Sequence changes in a nanobody against a DUF4440 protein

The target was a DUF4440 domain-containing protein from Cyclobacteriaceae.

Target sequence: MDDVLITTGAGTLISGKKALQDYIKRASGPKMYWIRTPEEIKVNPESKLAWETGTWKGYFEDSDKPVVGGNYSAQWTKKSGIWLIQSQLFVTLTLE

Starting nanobody, numbered sequentially along the chain: QVQLVESGGGLVQAGGSLRLSCAASGRISSTDLMGWFRQAPGKERDIVAAISVLSGVTYYADSVKGRFTISRDNAKNTVYLQMNSLKPEDTAVYYCNAITVNPGSGRGYNSWGQGTQVTVSS

Backbone model:
Amino acid sequence: MDDVLITTGAGTLISGKKALQDYIKRASGPKMYWIRTPEEIKVNPESKLAWETGTWKGYFEDSDKPVVGGNYSAQWTKKSGIWLIQSQLFVTLTLE
Amino acid sequence: QVQLVESGGGLVQAGGSLRLSCAASGRISSTDLMGWFRQAPGKERDIVAAISVLSGVTYYADSVKGRFTISRDNAKNTVYLQMNSLKPEDTAVYYCNAITVNPGSGRGYNSWGQGTQVTVSS
């Protein structure tokens, strides 16, 4: 999405596709992978919007032990004809 | 945003110990992980250890498991790397690192310290 809005788990705001691309380009940290577990998805077909909530966990590439995680929410849109994330909010929380 | 100052490096004989410190200042509240990386001459920076700020969960590279311990003093915003049973192959510049994760991307956003030299002689 050109107008995508993301907040990172520590509260950094990333507004727009160009800002997201620049953020990814400057990333120099360790390779990580992410697993999201959806817990609730609700769709409004008239507005072509969906709301998703769930949990997320982050892993270093060579490990199956999570080191960070928390909750997320996402707003999806189908206004372009396919479901795309329009906004996504993360918060880092204590791992269980 | 986050300023990181490493200390505690030096020259040590094989089998010896060192304790590295990393004092953090600035916008620390945006940091998800803190860690140590090292870079030997002619090589890329490799992760050594990391600790999650909120949960205290630790990660160690296989090459240092059982010898190095990462810890954090929340009151001082300081991360430590206790390095025991040092080997010549541990010789490197050690960098403190503060990471803000972005779930869904392949890498986090980083702040780096200036580095501290650790040299382990035979």
């Amino acid at each position: 999405m050109d107008d995508v809005l993301i907040t990172t788990g520590a509260g950094t705001l990333i507004s727009g596709k160009k800002a997201l691309q620049d953020y990814i380009k400057r990333a120099s940290g360790p390779k990580m992978y992410w697993i999201r577990t959806p817990e609730e998805i609700k769709v409004n077909p008239e507005s072509k919007l969906a709301w998703e909530t769930g949990t997320w966990k982050g892993y270093f590439e060579d490990s199956d032990k999570p080191v960070v995680g928390g909750n997320y929410s996402a707003q999806w849109t189908k206004k372009s004809g396919i479901w795309l994330i329009q906004s996504q909010l993360f918060v880092t929380l204590t791992l269980e | 945003q986050v300023q990181l100052v490493e200390s505690g490096g030096g020259l040590v004989q094989a089998g010896g110990s060192l304790r590295l410190s990393c004092a953090a200042s600035g916008r620390i509240s945006s940091t998800d992980l803190m860690g140590w990386f090292r870079q030997a001459p002619g090589k890329e920076r490799d992760i050594v250890a990391a600790i999650s700020v909120l949960s205290g969960v630790t990660y160690y590279a296989d090459s240092v498991k059982g010898r190095f311990t990462i810890s954090r003093d929340n009151a001082k915003n300081t991360v430590y790397l206790q390095m025991n049973s040092l080997k010549p192959e541990d010789t490197a510049v050690y960098y403190c690192n503060a990471i803000t994760v972005n779930p869904g991307s392949g890498r986090g956003y980083n702040s780096w310290g200036q580095g501290t030299q650790v040299t382990v002689s035979s």

No experimental measurements were involved; all structures and binding effects were computational predictions.

The first variant changed Tyr109 to Leu and Asn110 to Ser in the nanobody's CDR3, and computed binding went up. Leucine kept the tyrosine's contacts with the target's helical Tyr23 and Arg26 and added Ala27. Serine gave up a hydrogen bond to target Ser28, but binder Gly108 formed a backbone bond there, suggesting that the loop had settled differently. The pair became part of the parent sequence, the best design so far.

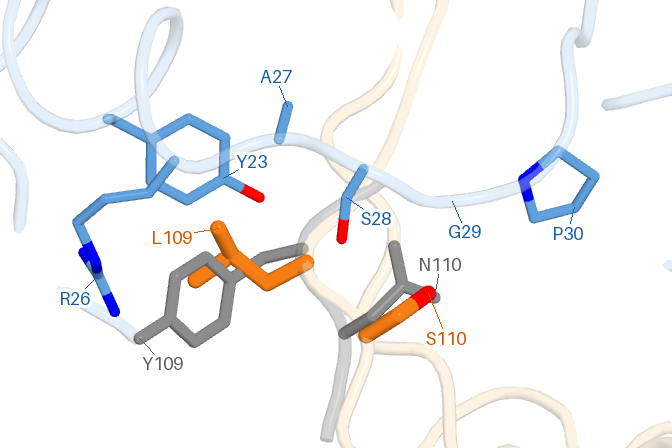
Tyr109 to Leu and Asn110 to Ser near target Tyr23, Arg26 and Ser28, with old side chains gray, new ones orange and target residues blue. Here and below, any dashes link polar atoms that lie close in one sampled model; the text follows the consensus of the predictions, so the two can differ.

Changing Tyr59 to Leu in CDR2 and Ser105 to Ala in CDR3 was predicted to diminish binding. Tyrosine had lain against target Phe60 and Ser63; leucine kept Phe60 but traded Ser63 for Val67. Alanine gained a backbone hydrogen bond to target Trp34, so the lost aromatic ring seemed the likelier cost. The parent sequence stayed.

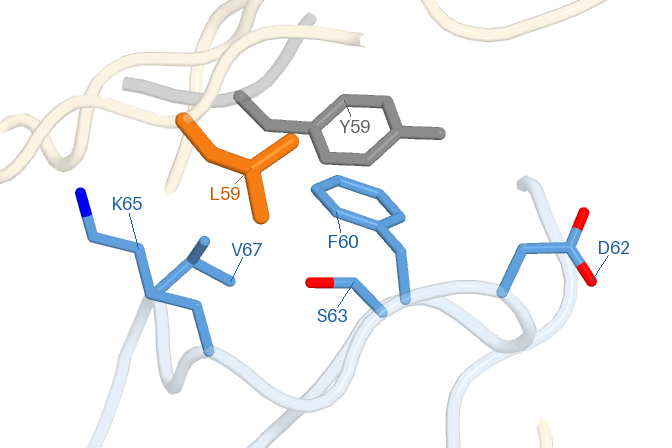
Tyr59 to Leu beside target Phe60, Ser63 and Val67.

With Leu33 to Ser in CDR1 and Ser52 to Gly in CDR2, the modelled interface deteriorated severely. The nanobody could no longer be placed reliably on the target. Leucine had covered target Met32 and Val67, whereas Ser52 only grazed Val67. Removing that hydrophobic cover may have been responsible, although glycine could also have loosened CDR2.

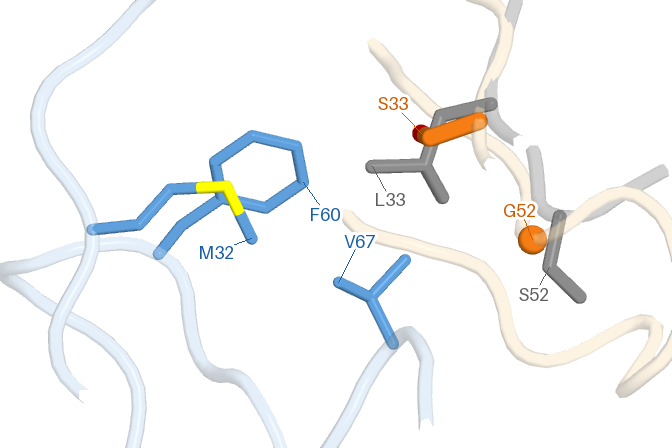
Leu33 to Ser and Ser52 to Gly near target Met32 and Val67.

Next came Tyr59 to Ile with Ser110 to Thr, and computed binding went down. Threonine sat closer against target Ser28 and Gly29 than serine had. Isoleucine, like leucine before it, touched target Phe60 and Val67 but missed Ser63, hinting that a shorter aliphatic side chain could not replace the ring.

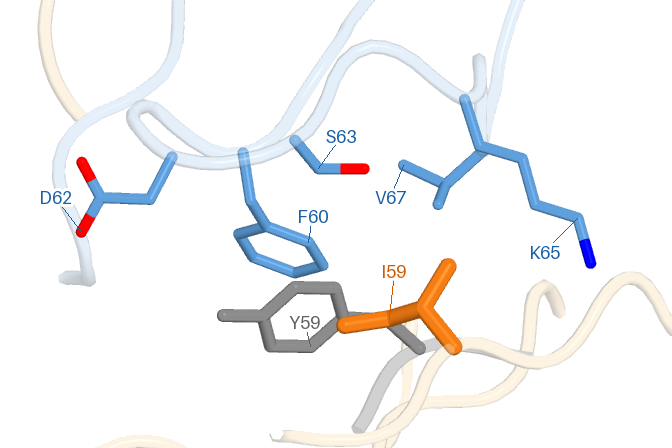
Tyr59 to Ile beside target Phe60, Ser63 and Val67.

A single CDR3 change, Thr100 to Glu, was predicted to boost binding. Threonine had made only glancing contacts, while glutamate hydrogen-bonded to target Thr8 and Thr12 and rested against Ala10. Its longer reach and a carboxylate able to accept bonds from both hydroxyls probably explained the gain. Glu100 joined the parent sequence.

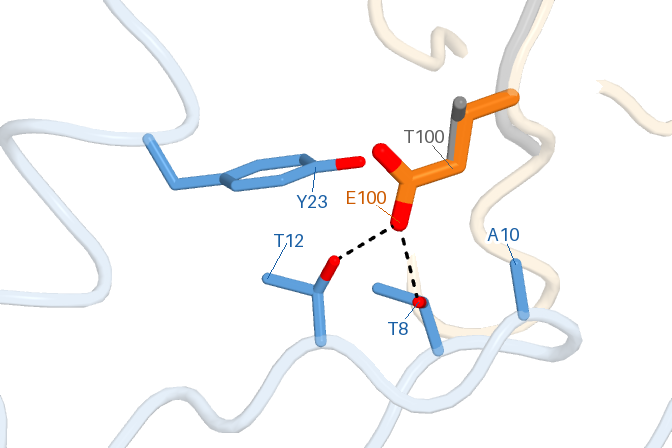
Thr100 to Glu near target Thr8, Ala10 and Thr12.

Ser29 to Arg in CDR1, together with Val57 to Ile in CDR2, left computed binding about level. Serine had no stable partner, and arginine merely brushed target Ala10. Isoleucine met the same target residues as valine, Val67 and Leu95. Neither change was kept.

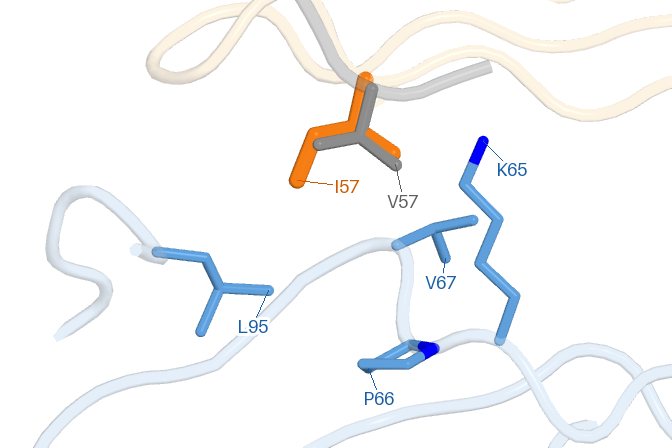
Val57 to Ile beside target Val67 and Leu95.

The combination of Ser52 to Thr and CDR3's Pro103 to Ala was predicted to be very harmful, leaving no dependable binding arrangement. Proline had nestled against target Trp34, Trp56 and Phe90, with a backbone hydrogen bond to Arg36. Alanine offers less surface and less rigidity, a plausible cause, though Ser52 had now been altered in both variants that could not be placed.

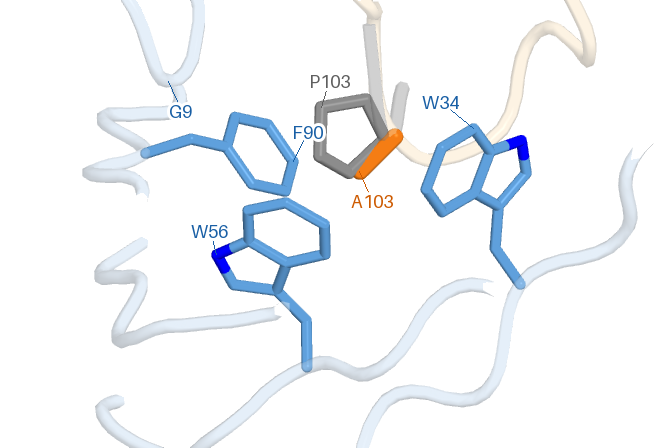
Pro103 to Ala near target Trp34, Trp56 and Phe90.

When Tyr59 to Gly was paired with Gly106 to Arg in CDR3, computed binding went down sharply. Glycine lost the tyrosine's packing and the hydrogen bond it made to target Asp62 in this parent sequence. Arginine gained a backbone bond to target Met32 but brought its positive charge next to target Lys31. Lost packing and repulsion may both have contributed.

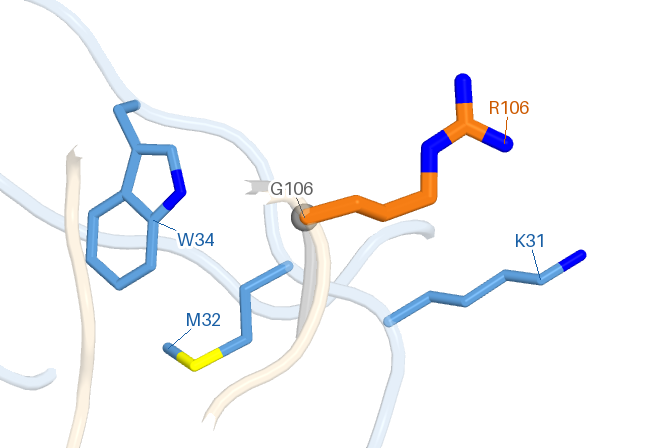
Gly106 to Arg near target Lys31, Met32 and Trp34.

The modelled interface deteriorated after Ala50 to Leu in CDR2 and Glu100 to Tyr. Leucine contacted target Phe60 as alanine had, and binder Tyr59 lost its bond to Asp62. Tyr100 scarcely reached target Ala10 and Tyr23 and made neither of glutamate's bonds to the target threonines, the most evident loss.

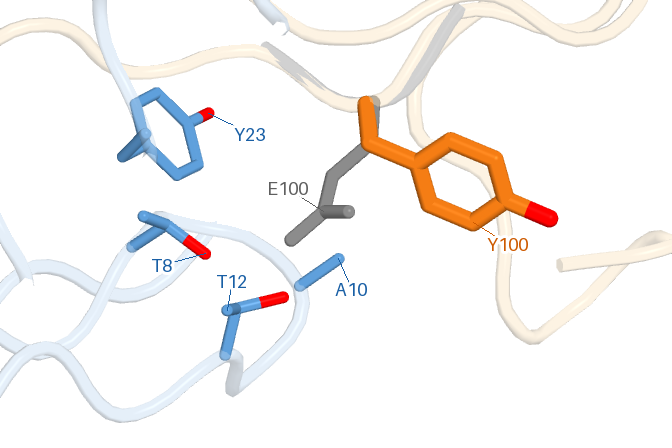
Glu100 to Tyr near target Thr8, Thr12 and Tyr23.

Tried alone, Val57 to Ile was predicted to be harmless but no help. Both side chains lay against target Val67 and Leu95, so the extra carbon apparently found nothing new to cover. Valine stayed.

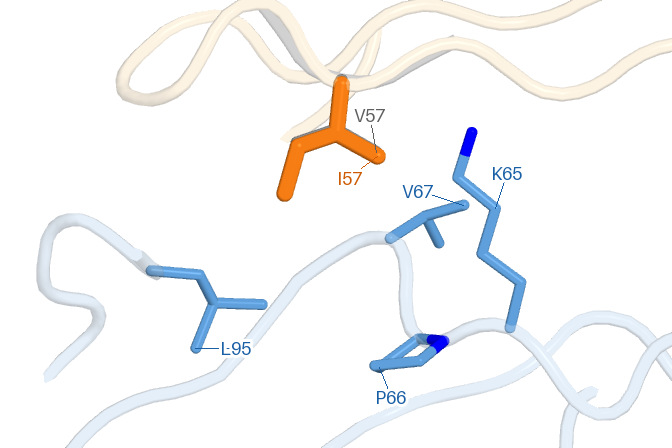
Val57 to Ile near target Pro66, Val67 and Leu95.

Pro103 to Phe with Gly106 to Gln was predicted to diminish binding greatly. Phenylalanine still touched target Trp34, Trp56 and Phe90, but the backbone bond to Arg36 disappeared and neighboring binder Asn102 came away from target Thr8. Glutamine added a backbone bond to target Met32. Replacing both a proline and a glycine may have distorted the loop.

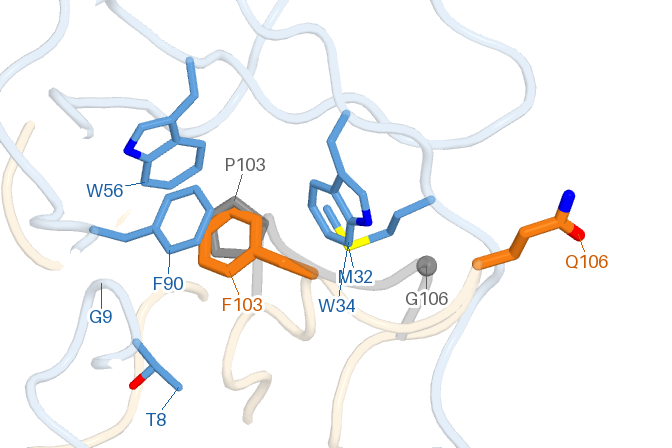
Pro103 to Phe and Gly106 to Gln near target Met32, Trp34, Trp56 and Phe90.

A variant carrying Glu100 to Arg and Ser110 to Asn sent computed binding steeply down. The restored asparagine hydrogen-bonded to target Ser28, while binder Gly108 lost a backbone bond to Gly29. Arginine made neither of glutamate's bonds to target Thr8 and Thr12, consistent with that site preferring a hydrogen bond acceptor.

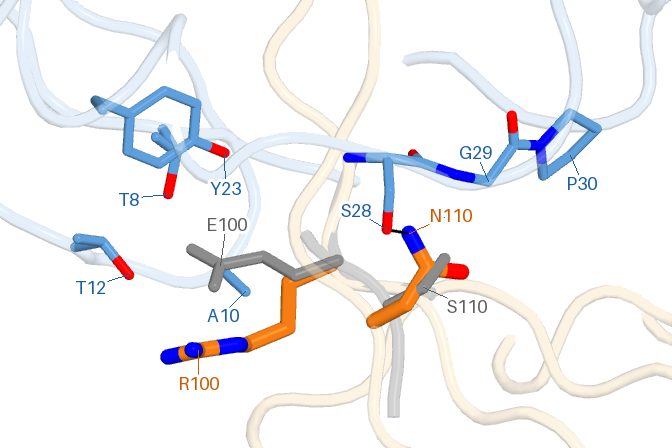
Glu100 to Arg and Ser110 to Asn near target Thr8, Thr12 and Ser28.

Ser55 to Arg in CDR2 and Gly106 to Ile were together predicted to be harmful. Serine's small hydroxyl had bonded to the backbone of target Leu95; arginine only skimmed Thr94. Isoleucine gained contact with target Lys31 and a backbone bond to Met32, yet that same bond had accompanied every replacement of Gly106 without a predicted benefit.

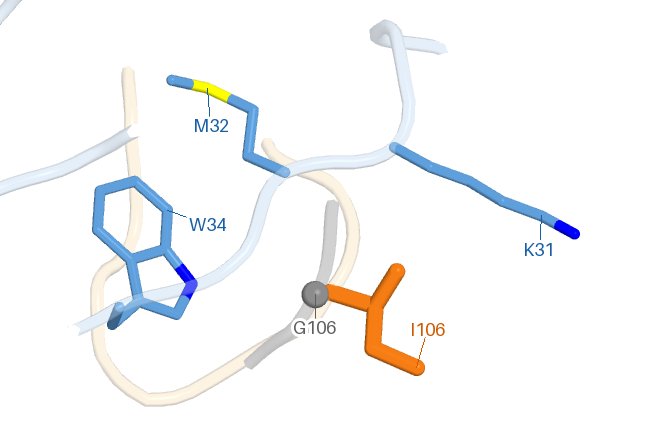
Gly106 to Ile near target Lys31, Met32 and Trp34.

With Ser105 to Ala and Gly108 to Thr, both in CDR3, the modelled interface improved. Glycine had offered only backbone bonds to target Ser28 and Gly29. Threonine kept the latter, added side-chain bonds to the backbone of Gly29 and Pro30, and packed against Met32 and Trp34, putting both its polar and nonpolar parts to use. Binder Val101 also gained a backbone bond to target Gly9, and binder Arg107 moved away from the like-charged target Lys31. Alanine only brushed target Leu20, so threonine seemed the larger contributor, though it was never tried alone. Both changes entered the parent sequence.

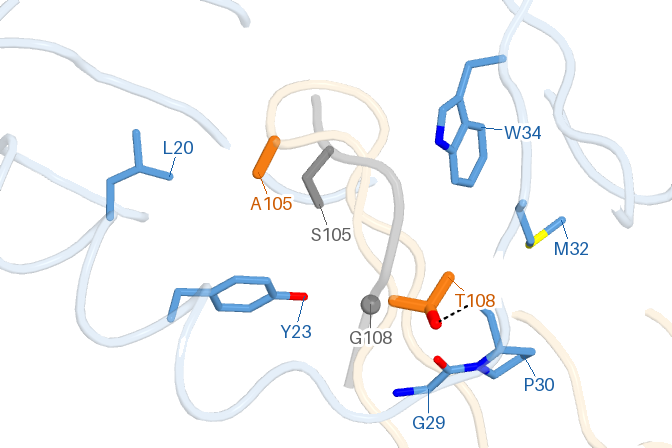
Ser105 to Ala and Gly108 to Thr near target Leu20, Gly29, Pro30, Met32 and Trp34.

On its own, Ser29 to Arg had essentially no effect on computed binding. Either side chain made only faint contact with target Ala10, suggesting a position at the margin of the interface. Serine was retained.

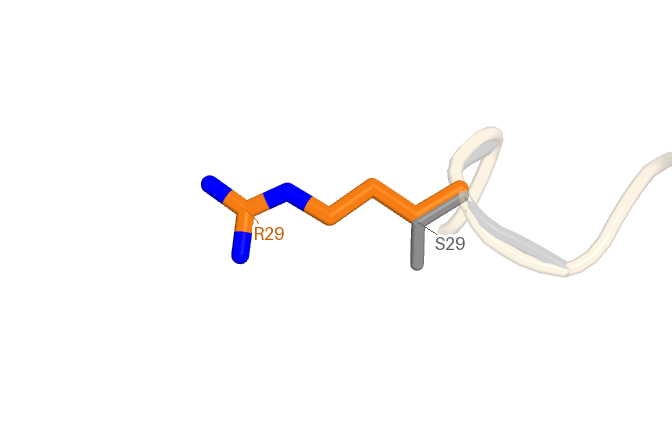
Ser29 to Arg, with no target residue close enough to be drawn.

Computed binding went far down with Tyr59 to Lys and Pro103 to Leu. Lysine kept contact with target Phe60 and formed a salt bridge with Asp62, but lost Ser63. Leucine touched the same three aromatics as proline. However, backbone bonds from binder Thr58 to target Lys65 and from binder Val101 to target Gly9 vanished, suggesting that both loops had shifted.

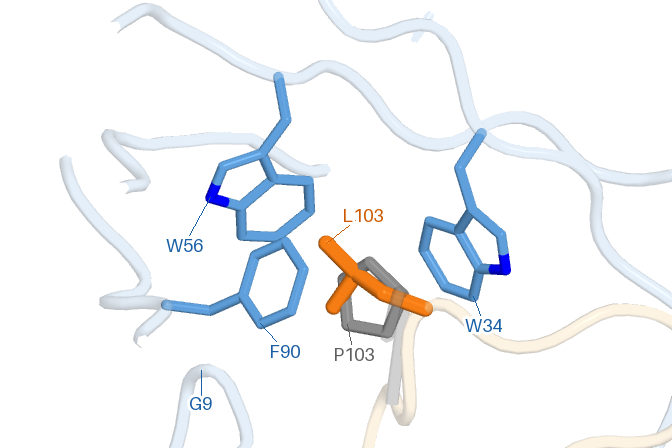
Pro103 to Leu near target Gly9, Trp34, Trp56 and Phe90.

Leu54 to Phe in CDR2, combined with Pro103 to Leu, made the modelled interface deteriorate markedly. Phenylalanine exchanged target Leu93 and Thr94 for Thr92, and binder Ser55 lost its bond to Leu95. Leu103 kept the aromatic contacts and bonded through its backbone to target Arg36, but the bond between binder Val101 and target Gly9 again broke. Proline's shape may therefore have mattered more than hydrophobicity alone.

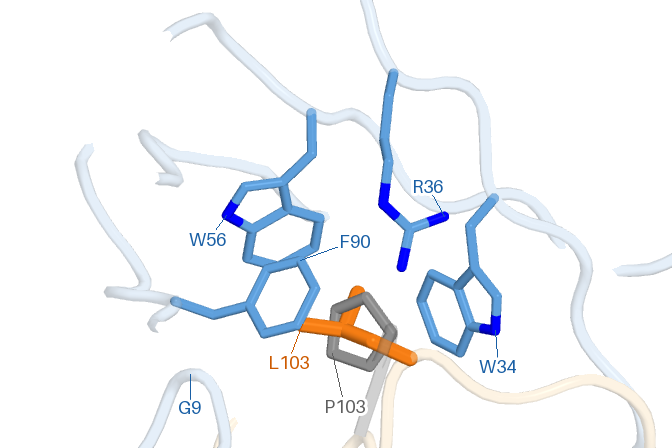
Pro103 to Leu near target Trp34, Arg36, Trp56 and Phe90.

The best design carried Thr100 to Glu, Ser105 to Ala, Gly108 to Thr, Tyr109 to Leu and Asn110 to Ser, all in CDR3. Its interface was modelled with confidence, and its predicted binding was far better than that of the starting nanobody.

Final sequence: QVQLVESGGGLVQAGGSLRLSCAASGRISSTDLMGWFRQAPGKERDIVAAISVLSGVTYYADSVKGRFTISRDNAKNTVYLQMNSLKPEDTAVYYCNAIEVNPGAGRTLSSWGQGTQVTVSS

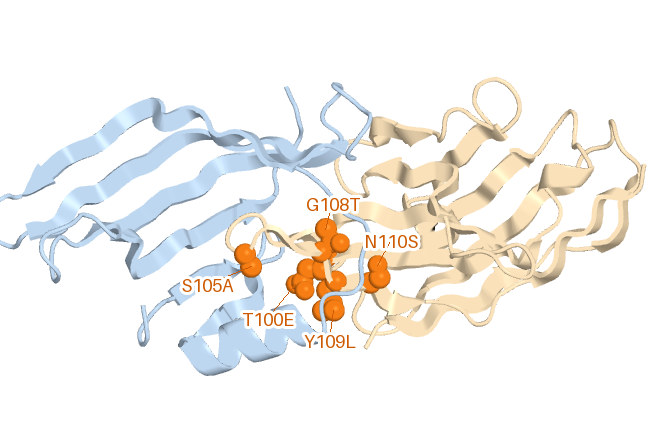
The final complex, with the target pale blue, the binder pale orange and side chains that differ from the start as orange spheres.

For this target, the predictions favored a CDR3 with Val101 against target Trp34, Trp56 and Val68, and a compact, rigid Pro103 on the aromatic patch of Trp34, Trp56 and Phe90. Around these, they favored a glutamate at binder position 100 to accept bonds from target Thr8 and Thr12, a small hydroxyl-bearing residue at 108 for the backbone of target Gly29 and Pro30, and leucine at 109 against the target helix. In the other loops, they favored keeping hydrophobic Leu33 and Leu54, aromatic Tyr59 against target Phe60, and small, polar Ser55 beside target Leu95.

The predictions argued against replacing binder Pro103, Tyr59, Ser52 or Gly106, although each was only changed alongside another residue. They also disfavored tyrosine or arginine at position 100 and, tentatively, positive charge near target Lys31, while the larger side chains tried at binder positions 29 and 57 offered nothing.